Target, a bacterial 4-vinyl reductase (4VR) domain-containing protein: MISCTQFIPAYSELFRFLEEREGYAGVQKYWEYVSDNYVEPRLGKAIQKSGLRGCFEYWSHSLNEESADFTMTLDEDEGVFQIDMHDCPSKGRLNQISHIKPYENYCRHCDILYRRVVERYGFQYEFQCPEGSETHCVLRVLQTKSL

Starting design, a 64-residue minibinder: GFDFKLFSDEDEDDLVSLIVKLLKEVLKKYLKKNPDGNREALYKFMFELIFSDDFFEIIEKYLQ

Here is the predicted structure of the unmutated complex.
């Protein structure tokens, strides 16, 4: 069985192939397609059902399956969900493959895939894309306040 | 299915190289068979290739 981690270099090479063919705008359109057809039925459904707690349920399930090194917090009173990803299992794995050069914009898929879904349900999404070979990132989903 | 217990750490690099090679070959063949390139059809093919559990079945279909 091909595991998710063993397919990570294929993601990187597919994004590179697409950027070389259609430019970065084409890669963004592909990520929007993946967002609508993969992320929305999973994260989107969880947010629709339970808001920020849906984020916690979705990401705690996926990150624990990957044995990821993270700190996850949900503060429902302040309306803040956060993942402090100490060592990203996806980018970290990609960096370890000696004969595959990581796609330069690889981490930007985490901005586009999840922002599109999170904002659709009226939450604010914050993500700082790691630079170079960095594997540390922070992701936040915030309840917007109405006055 | 594919038996990962036959691979060491160095053999894992060989599996990664094979997957990447097959990915590139099938994408080239798909584009040759679909020269009038509908972008959404391409994205759907790439999505199914990557996110279904059917990578090698799709590869076999296109690289026979």
């Amino acid at each position: 069985m091909i595991s998710c981690t063993q397919f990570i270099p294929a993601y990187s090479e597919l994004f590179r192939f697409l950027e070389e063919r259609e430019g970065y705008a084409g890669v963004q359109k592909y990520w929007e397609y993946v967002s609508d057809n993969y992320v929305e039925p999973r994260l989107g459904k969880a947010i629709q059902k339970s808001g920020l707690r849906g984020c916690f349920e979705y990401w705690s399930h996926s990150l624990n399956e990957e044995s990821a090194d993270f700190t996850m917090t949900l503060d429902e009173d302040e309306g803040v969900f956060q993942i402090d990803m100490h060592d990203c299992p996806s980018k970290g794995r990609l960096n370890q493959i000696s004969h595959i050069k990581p796609y330069e914009n690889y981490c930007r898929h985490c901005d586009i895939l999840y922002r599109r879904v999170v904002e659709r349900y009226g939450f604010q999404y914050e993500f700082q894309c790691p630079e170079g070979s960095e594997t540390h990132c922070v992701l936040r989903v915030l309840q917007t306040k109405s006055l | 299915g594919f038996d990962f217990k036959l691979f060491s750490d160095e053999d894992e690099d060989d599996l990664v190289s094979l997957i990447v090679k097959l990915l590139k070959e099938v994408l080239k063949k798909y584009l040759k068979k679909n020269p009038d390139g509908n972008r959404e059809a391409l994205y759907k093919f790439m999505f199914e290739l990557i996110f279904s559990d059917d990578f090698f079945e799709i590869i076999e279909k296109y690289l026979q």

The site is mostly helical. Target Phe7, Ala10, Tyr11, Leu14, Phe17 and Leu18 offer a hydrophobic surface that continues through Tyr30, Tyr33, Val34 and Tyr38. The site also includes charged Glu13, Glu22 and Arg93, and a loop carrying His99. The binder's first helix runs from target Arg93 and His99 to Phe17 and Arg21, its second lies against the tyrosines, and its third reaches Phe7. All structures and outcomes here are computed, and no ranking reflects a measured affinity.

## Design 1: Aliphatic replacements

With Phe4Leu, Phe47Met and Ile50Val, the binder scores level with the starting design, which remains the running best. Binder Met47, in the second helix, retains target Tyr33, Val34 and Asn37 but loses Tyr38. Val50 still meets target Tyr11 and Leu14, and loop position 4 makes no lasting contact. These smaller hydrophobic side chains seem to cover enough of the same surface.

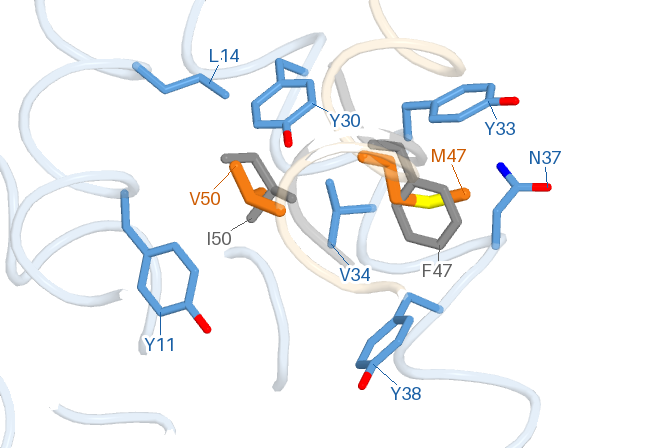
Phe47Met and Ile50Val near target Tyr11, Leu14, Tyr33 and Tyr38, with old side chains gray, new ones orange and target residues blue. Here and below, any dashes link polar atoms that lie close in one sampled model; the description keeps to bonds found in a majority of the models.

## Design 2: The arginine at 39

Arg39Leu is predicted to be tolerated, without gain. Binder Arg39, in the second helix, forms a salt bridge with target Glu22. Leucine keeps the contact but cannot pair with the charge, and binder Tyr43 also loses its hydrogen bond to Glu22. These polar links apparently add little, perhaps because water competes for them.

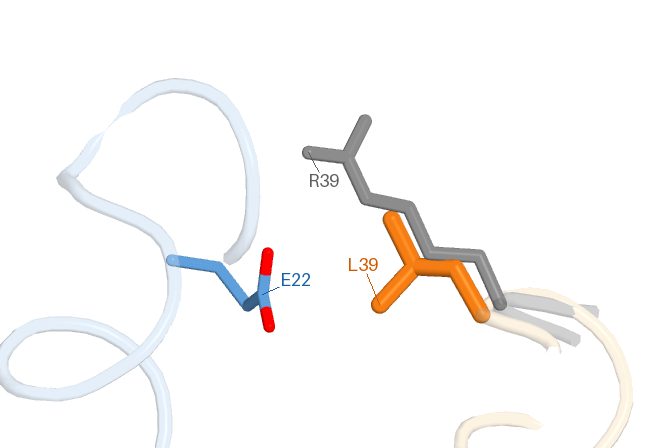
Arg39Leu beside target Glu22.

## Design 3: Positions 20, 42 and 46

Val20Ala, Leu42Phe and Met46Glu together score far below the running best. Binder Glu46 occupies methionine's place against target Leu14, Leu18 and Tyr30. Burying a carboxylate among such groups is costly and is the likeliest cause, though it is not tested alone. Binder Ala20 keeps target Pro9 and Glu13, and Phe42 reaches Leu18, while binder Asp13 and Ser17 lose target His99.

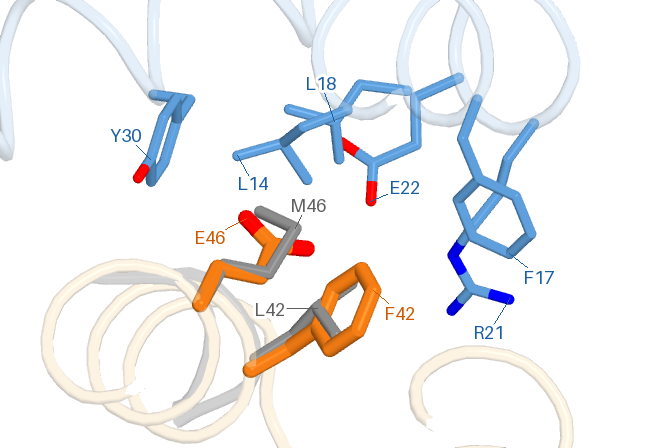
Met46Glu and Leu42Phe near target Leu14, Leu18 and Tyr30.

## Design 4: Charged positions

The combination of Asp11Ser, Arg39Leu and Glu48Lys ranks alongside the running best. Binder positions 11 and 48 have no persistent target contact before or after, which probably explains their freedom to change charge. Leu39 again gives up the salt bridge to target Glu22 at no evident cost.

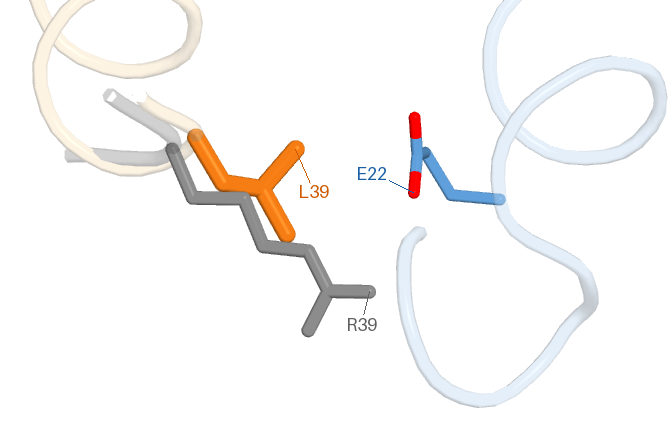
Arg39Leu next to target Glu22.

## Design 5: The tyrosine at 43

Tyr43Ile leaves the score essentially unchanged. In the second helix, binder Tyr43 hydrogen-bonds to target Glu22 and the backbone of Gly26. Isoleucine forfeits those bonds and the contact with Leu18, yet still lies against target Lys29, Tyr30 and Tyr33. Nonpolar contact seems sufficient here.

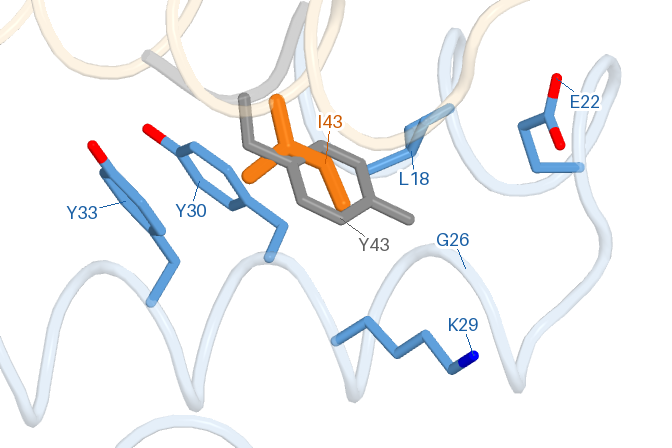
Tyr43Ile among target Glu22, Gly26, Lys29, Tyr30 and Tyr33.

## Design 6: Positions 19, 20 and 40

A design carrying Ile19Val, Val20Pro and Glu40Ala underperforms in silico. The binder shifts, and its Asp13 and Ser17 lose target His99. Val19 only grazes target Ala10, where isoleucine rested on Phe7, and Ala40 drops a marginal contact with Tyr33. Pro20 keeps target Pro9 and Glu13 and adds Ile100, but lacks the amide hydrogen that a helix needs. Either distortion of the first helix or the lost Phe7 contact could be responsible.

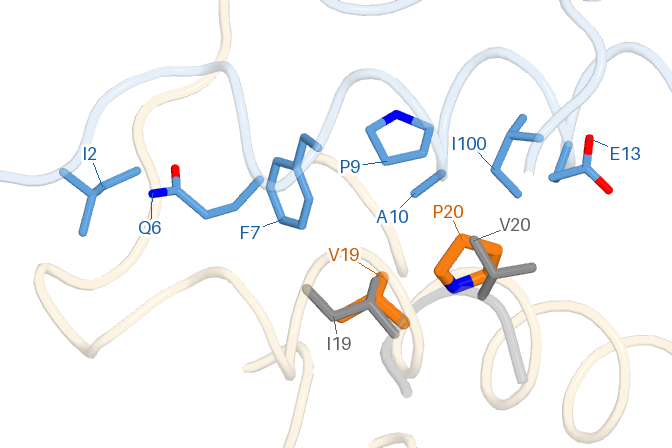
Val20Pro and Ile19Val near target Phe7, Pro9, Ala10 and Glu13.

## Design 7: The valine at 16

Val16Ser outperforms the starting design in silico and becomes the running best. Binder Val16, in the first helix, touches target Pro9 and Ile97. Serine keeps Pro9, exchanges Ile97 for Gln6 and hydrogen-bonds to His99. Binder Ser17 loses its own bond to His99 but stays against it, Asp13 leaves that residue, and Val20 gains target Ala10. The hydrogen bond thus changes hands, so the advantage may come from a small polar side chain letting the helix settle more snugly.

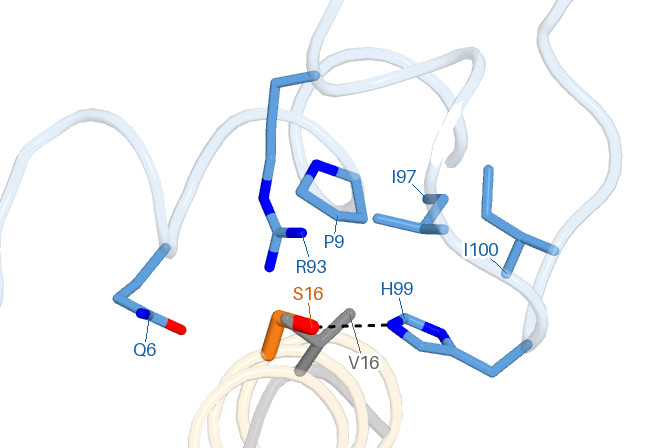
Val16Ser near target Gln6, Pro9, Ile97 and His99.

## Design 8: Positions 46, 50 and 54

Met46Ala, Ile50Phe and Asp54Lys jointly score above the running best, and all are carried forward with Ser16. Binder Ile50 had been touching only target Tyr11, whereas Phe50 spans Phe7, Ala10, Tyr11 and Leu14. Its neighbor Phe51 also gains Tyr11. One helical turn away, Ala46 keeps target Leu14 and Tyr30 but releases Leu18, and loop residue 54 stays off the interface.

A plausible reading is that the ring fills a hydrophobic hollow while alanine makes room, although no edit is isolated. Unlike the earlier glutamate, alanine brings no charge to this surface.

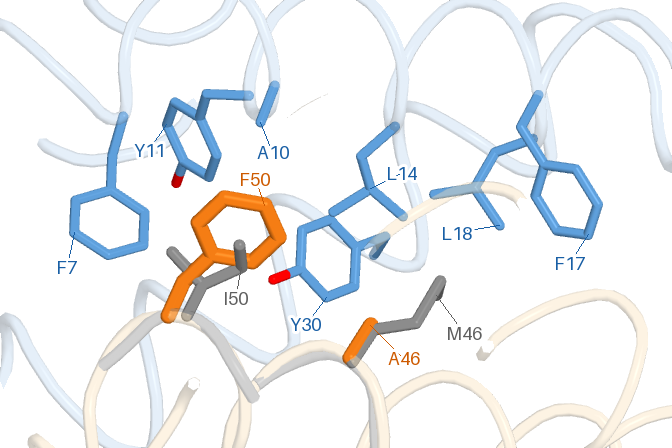
Ile50Phe and Met46Ala against target Phe7, Ala10, Tyr11, Leu14 and Tyr30.

## Design 9: The leucine at 15

Leu15Ala ranks neither higher nor lower than the running best. Alanine in this first-helix position still touches target Gln6, so leucine's extra carbons appear dispensable. Nearby, binder Ser17 gains a backbone hydrogen bond to target His99, with no net benefit.

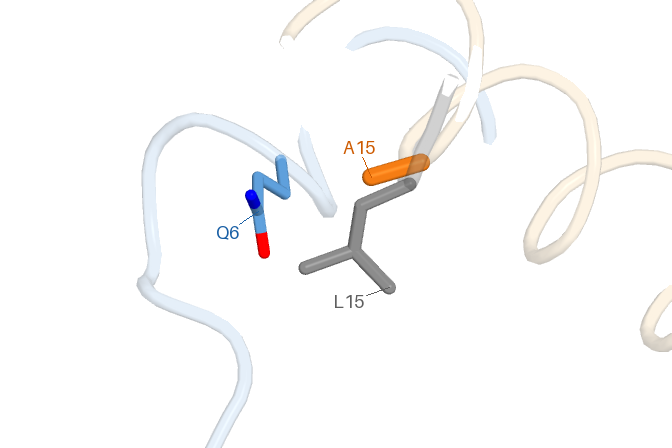
Leu15Ala beside target Gln6.

## Design 10: Position 39 in a new background

Made on the current running best, Arg39Leu scores about the same. Binder Arg39 now touches target Glu22 without a salt bridge, and leucine preserves that contact. Binder Tyr43 again loses its hydrogen bond to Glu22, further suggesting that this link is optional.

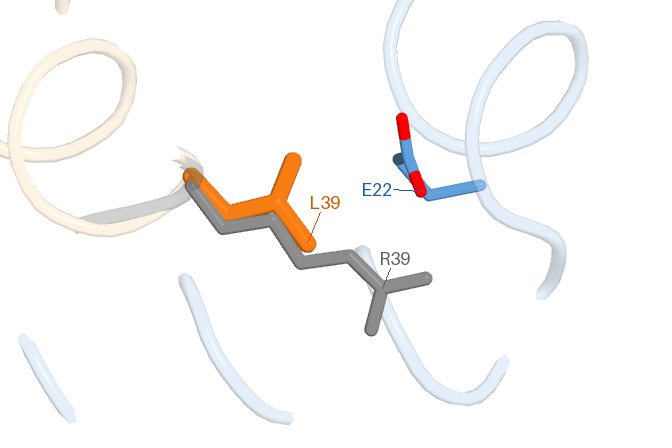
Arg39Leu and target Glu22.

## Design 11: Positions 12, 15 and 47

Glu12Ser, Leu15Lys and Phe47Tyr are predicted to be neutral as a set. Binder Ser12 loses the salt bridge to target Arg93, while Lys15 stays on Gln6. Tyr47 keeps the ring's contacts with target Tyr33, Val34, Asn37 and Tyr38 and adds a hydrogen bond to the Asn37 backbone. The pose moves, bringing binder Phe2 to target Trp59, Ser62 and Ile83 and parting binder Phe56 from target Ile2. Gains and losses may cancel, or each may be minor.

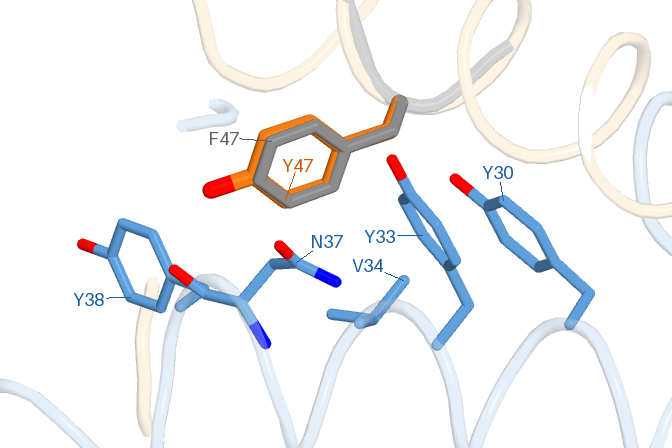
Phe47Tyr among target Tyr33, Val34, Asn37 and Tyr38.

## Design 12: Positions 15, 45 and 51

With Leu15Lys, Phe45Leu and Phe51Ile, the binder is inferior by the score. Binder Phe51, in the second helix, bridges target Tyr11, Val34 and Tyr38, but isoleucine reaches only Tyr38. Binder Lys44 also loses target Tyr33. Since Lys15 still meets target Gln6 and position 45 is off the interface, the missing ring at 51 is the main suspect, though Leu45 could affect the fold.

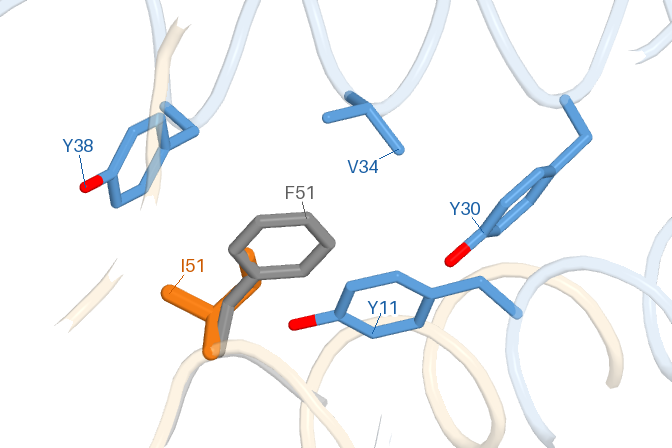
Phe51Ile near target Tyr11, Val34 and Tyr38.

## Design 13: The glutamate at 12

On its own, Glu12Ser ties with the running best. This first-helix position trades a salt bridge with target Arg93 for a faint contact with Gln6. As at position 39, an ion pair at the margin of the site seems to contribute little.

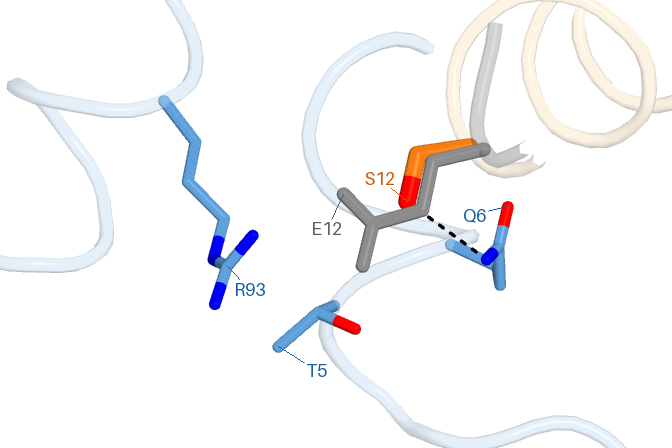
Glu12Ser near target Thr5, Gln6 and Arg93.

## Design 14: Positions 2, 27 and 51

Phe2Tyr, Leu27Ile and Phe51Ile together rank lower than the running best. Binder position 2 has no stable contact with either ring, and Ile27 keeps leucine's contact with target Phe17. Ile51 again loses target Tyr11 and Val34. The same loss with different companion edits strengthens the inference that position 51 needs phenylalanine's reach.

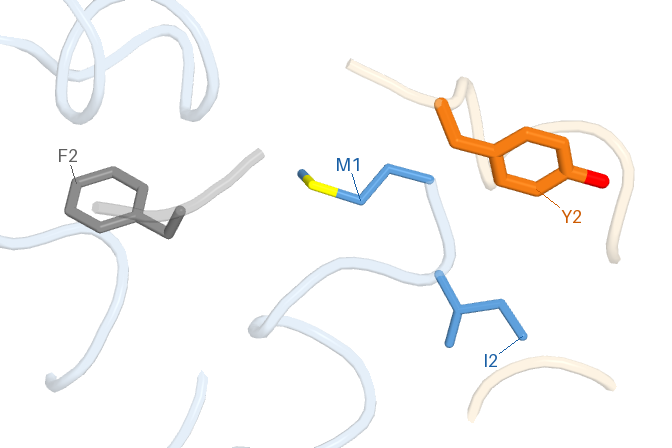
Phe2Tyr near target Met1 and Ile2, with the old binder superimposed on the new pose.

## Design 15: Positions 9, 43 and 47

The score holds steady with Asp9Ser, Tyr43Ile and Phe47Tyr. Binder position 9 remains clear of the target. Ile43 sheds the hydrogen bonds to target Glu22 and Gly26 but keeps Lys29, Tyr30 and Tyr33. Tyr47 again bonds to the target Asn37 backbone, and binder Arg39 to that of Glu22. Rearranging these polar links seems to matter little while the hydrophobic contacts largely persist.

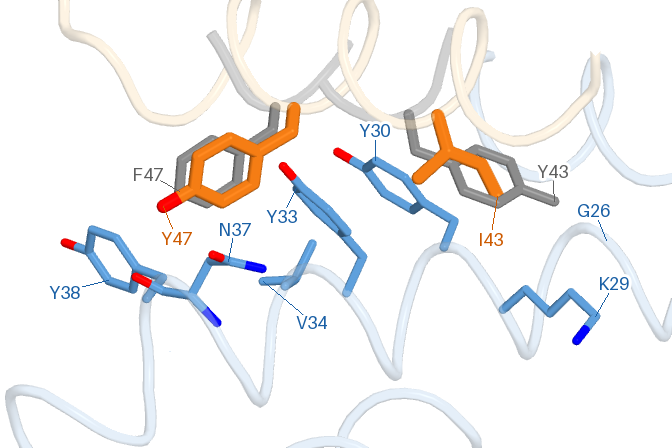
Phe47Tyr and Tyr43Ile along target Lys29, Tyr30, Tyr33, Asn37 and Tyr38.

## Design 16: Positions 4, 27 and 51

Phe4Pro, Leu27Pro and Phe51Lys are predicted to be severely damaging in combination. The binder cannot be placed reliably, so there are no new contacts to interpret. Proline at 27 may break the first helix where leucine met target Phe17, and lysine at 51 would bring charge to target Tyr11, Val34 and Tyr38. The share of each edit, including the loop proline, is unknown.

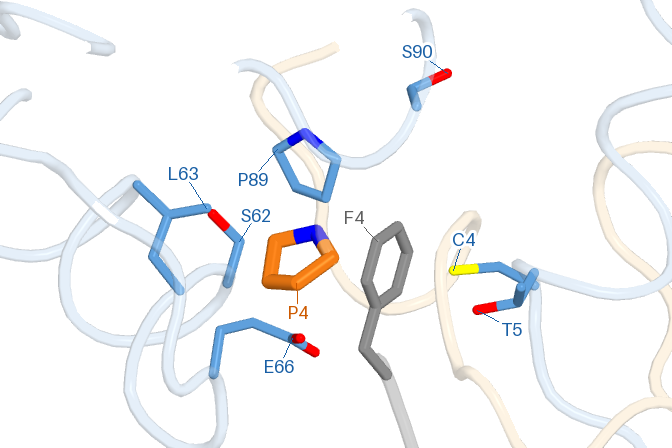
Phe4Pro near target Cys4, Thr5, Ser62 and Leu63, with the variant superimposed on the earlier design's pose.

## Design 17: Lysine at 15

Leu15Lys alone scores on a par with the running best. Binder Lys15 touches target Gln6, as leucine and alanine do, and its charged tip can probably remain in water. This tolerance makes it an unlikely cause of the decline in design 12.

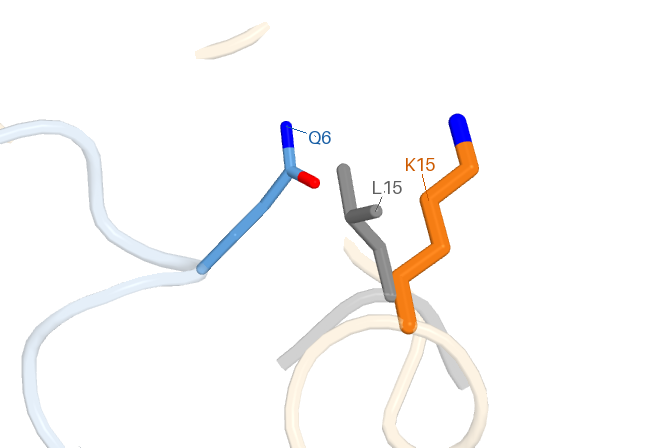
Leu15Lys beside target Gln6.

## The resulting interface

The overall best is design 8, carrying Val16Ser, Met46Ala, Ile50Phe and Asp54Lys. It scores far above the start, and its interface is predicted with confidence.

Final sequence: GFDFKLFSDEDEDDLSSLIVKLLKEVLKKYLKKNPDGNREALYKFAFELFFSDKFFEIIEKYLQ

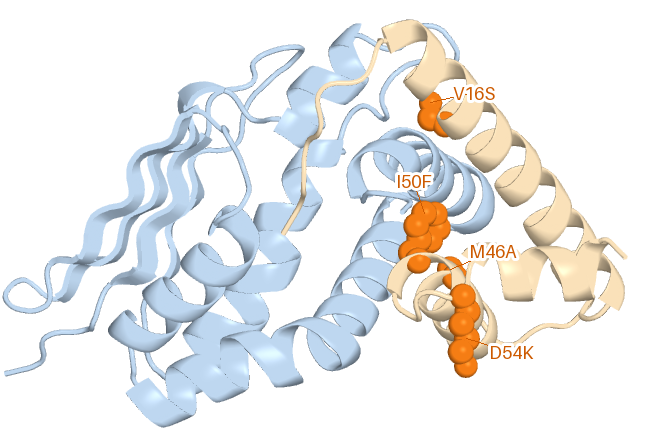
The whole final complex, with the target pale blue, the binder pale orange and side chains that differ from the start as orange spheres.

The predictions favor broad hydrophobic coverage from the binder's second helix. Phe50, introduced together with small Ala46, covers target Phe7, Ala10, Tyr11 and Leu14, and Phe51 bridges Tyr11, Val34 and Tyr38. Position 47 accepts phenylalanine, tyrosine or methionine against target Tyr33 and Val34, and position 43 accepts tyrosine or isoleucine. In the first helix, the favored pattern is a small polar serine at 16 beside target His99, followed by nonpolar Ile19, Val20, Leu23 and Leu27 along the surface from Phe7 to Phe17.

Binder positions 12, 15 and 39 are permissive, and the salt bridges at 12 and 39 appear optional. Judging from designs with several edits at once, the changes to avoid are charge at 46 or 51, a smaller side chain at 51, and proline within the first helix.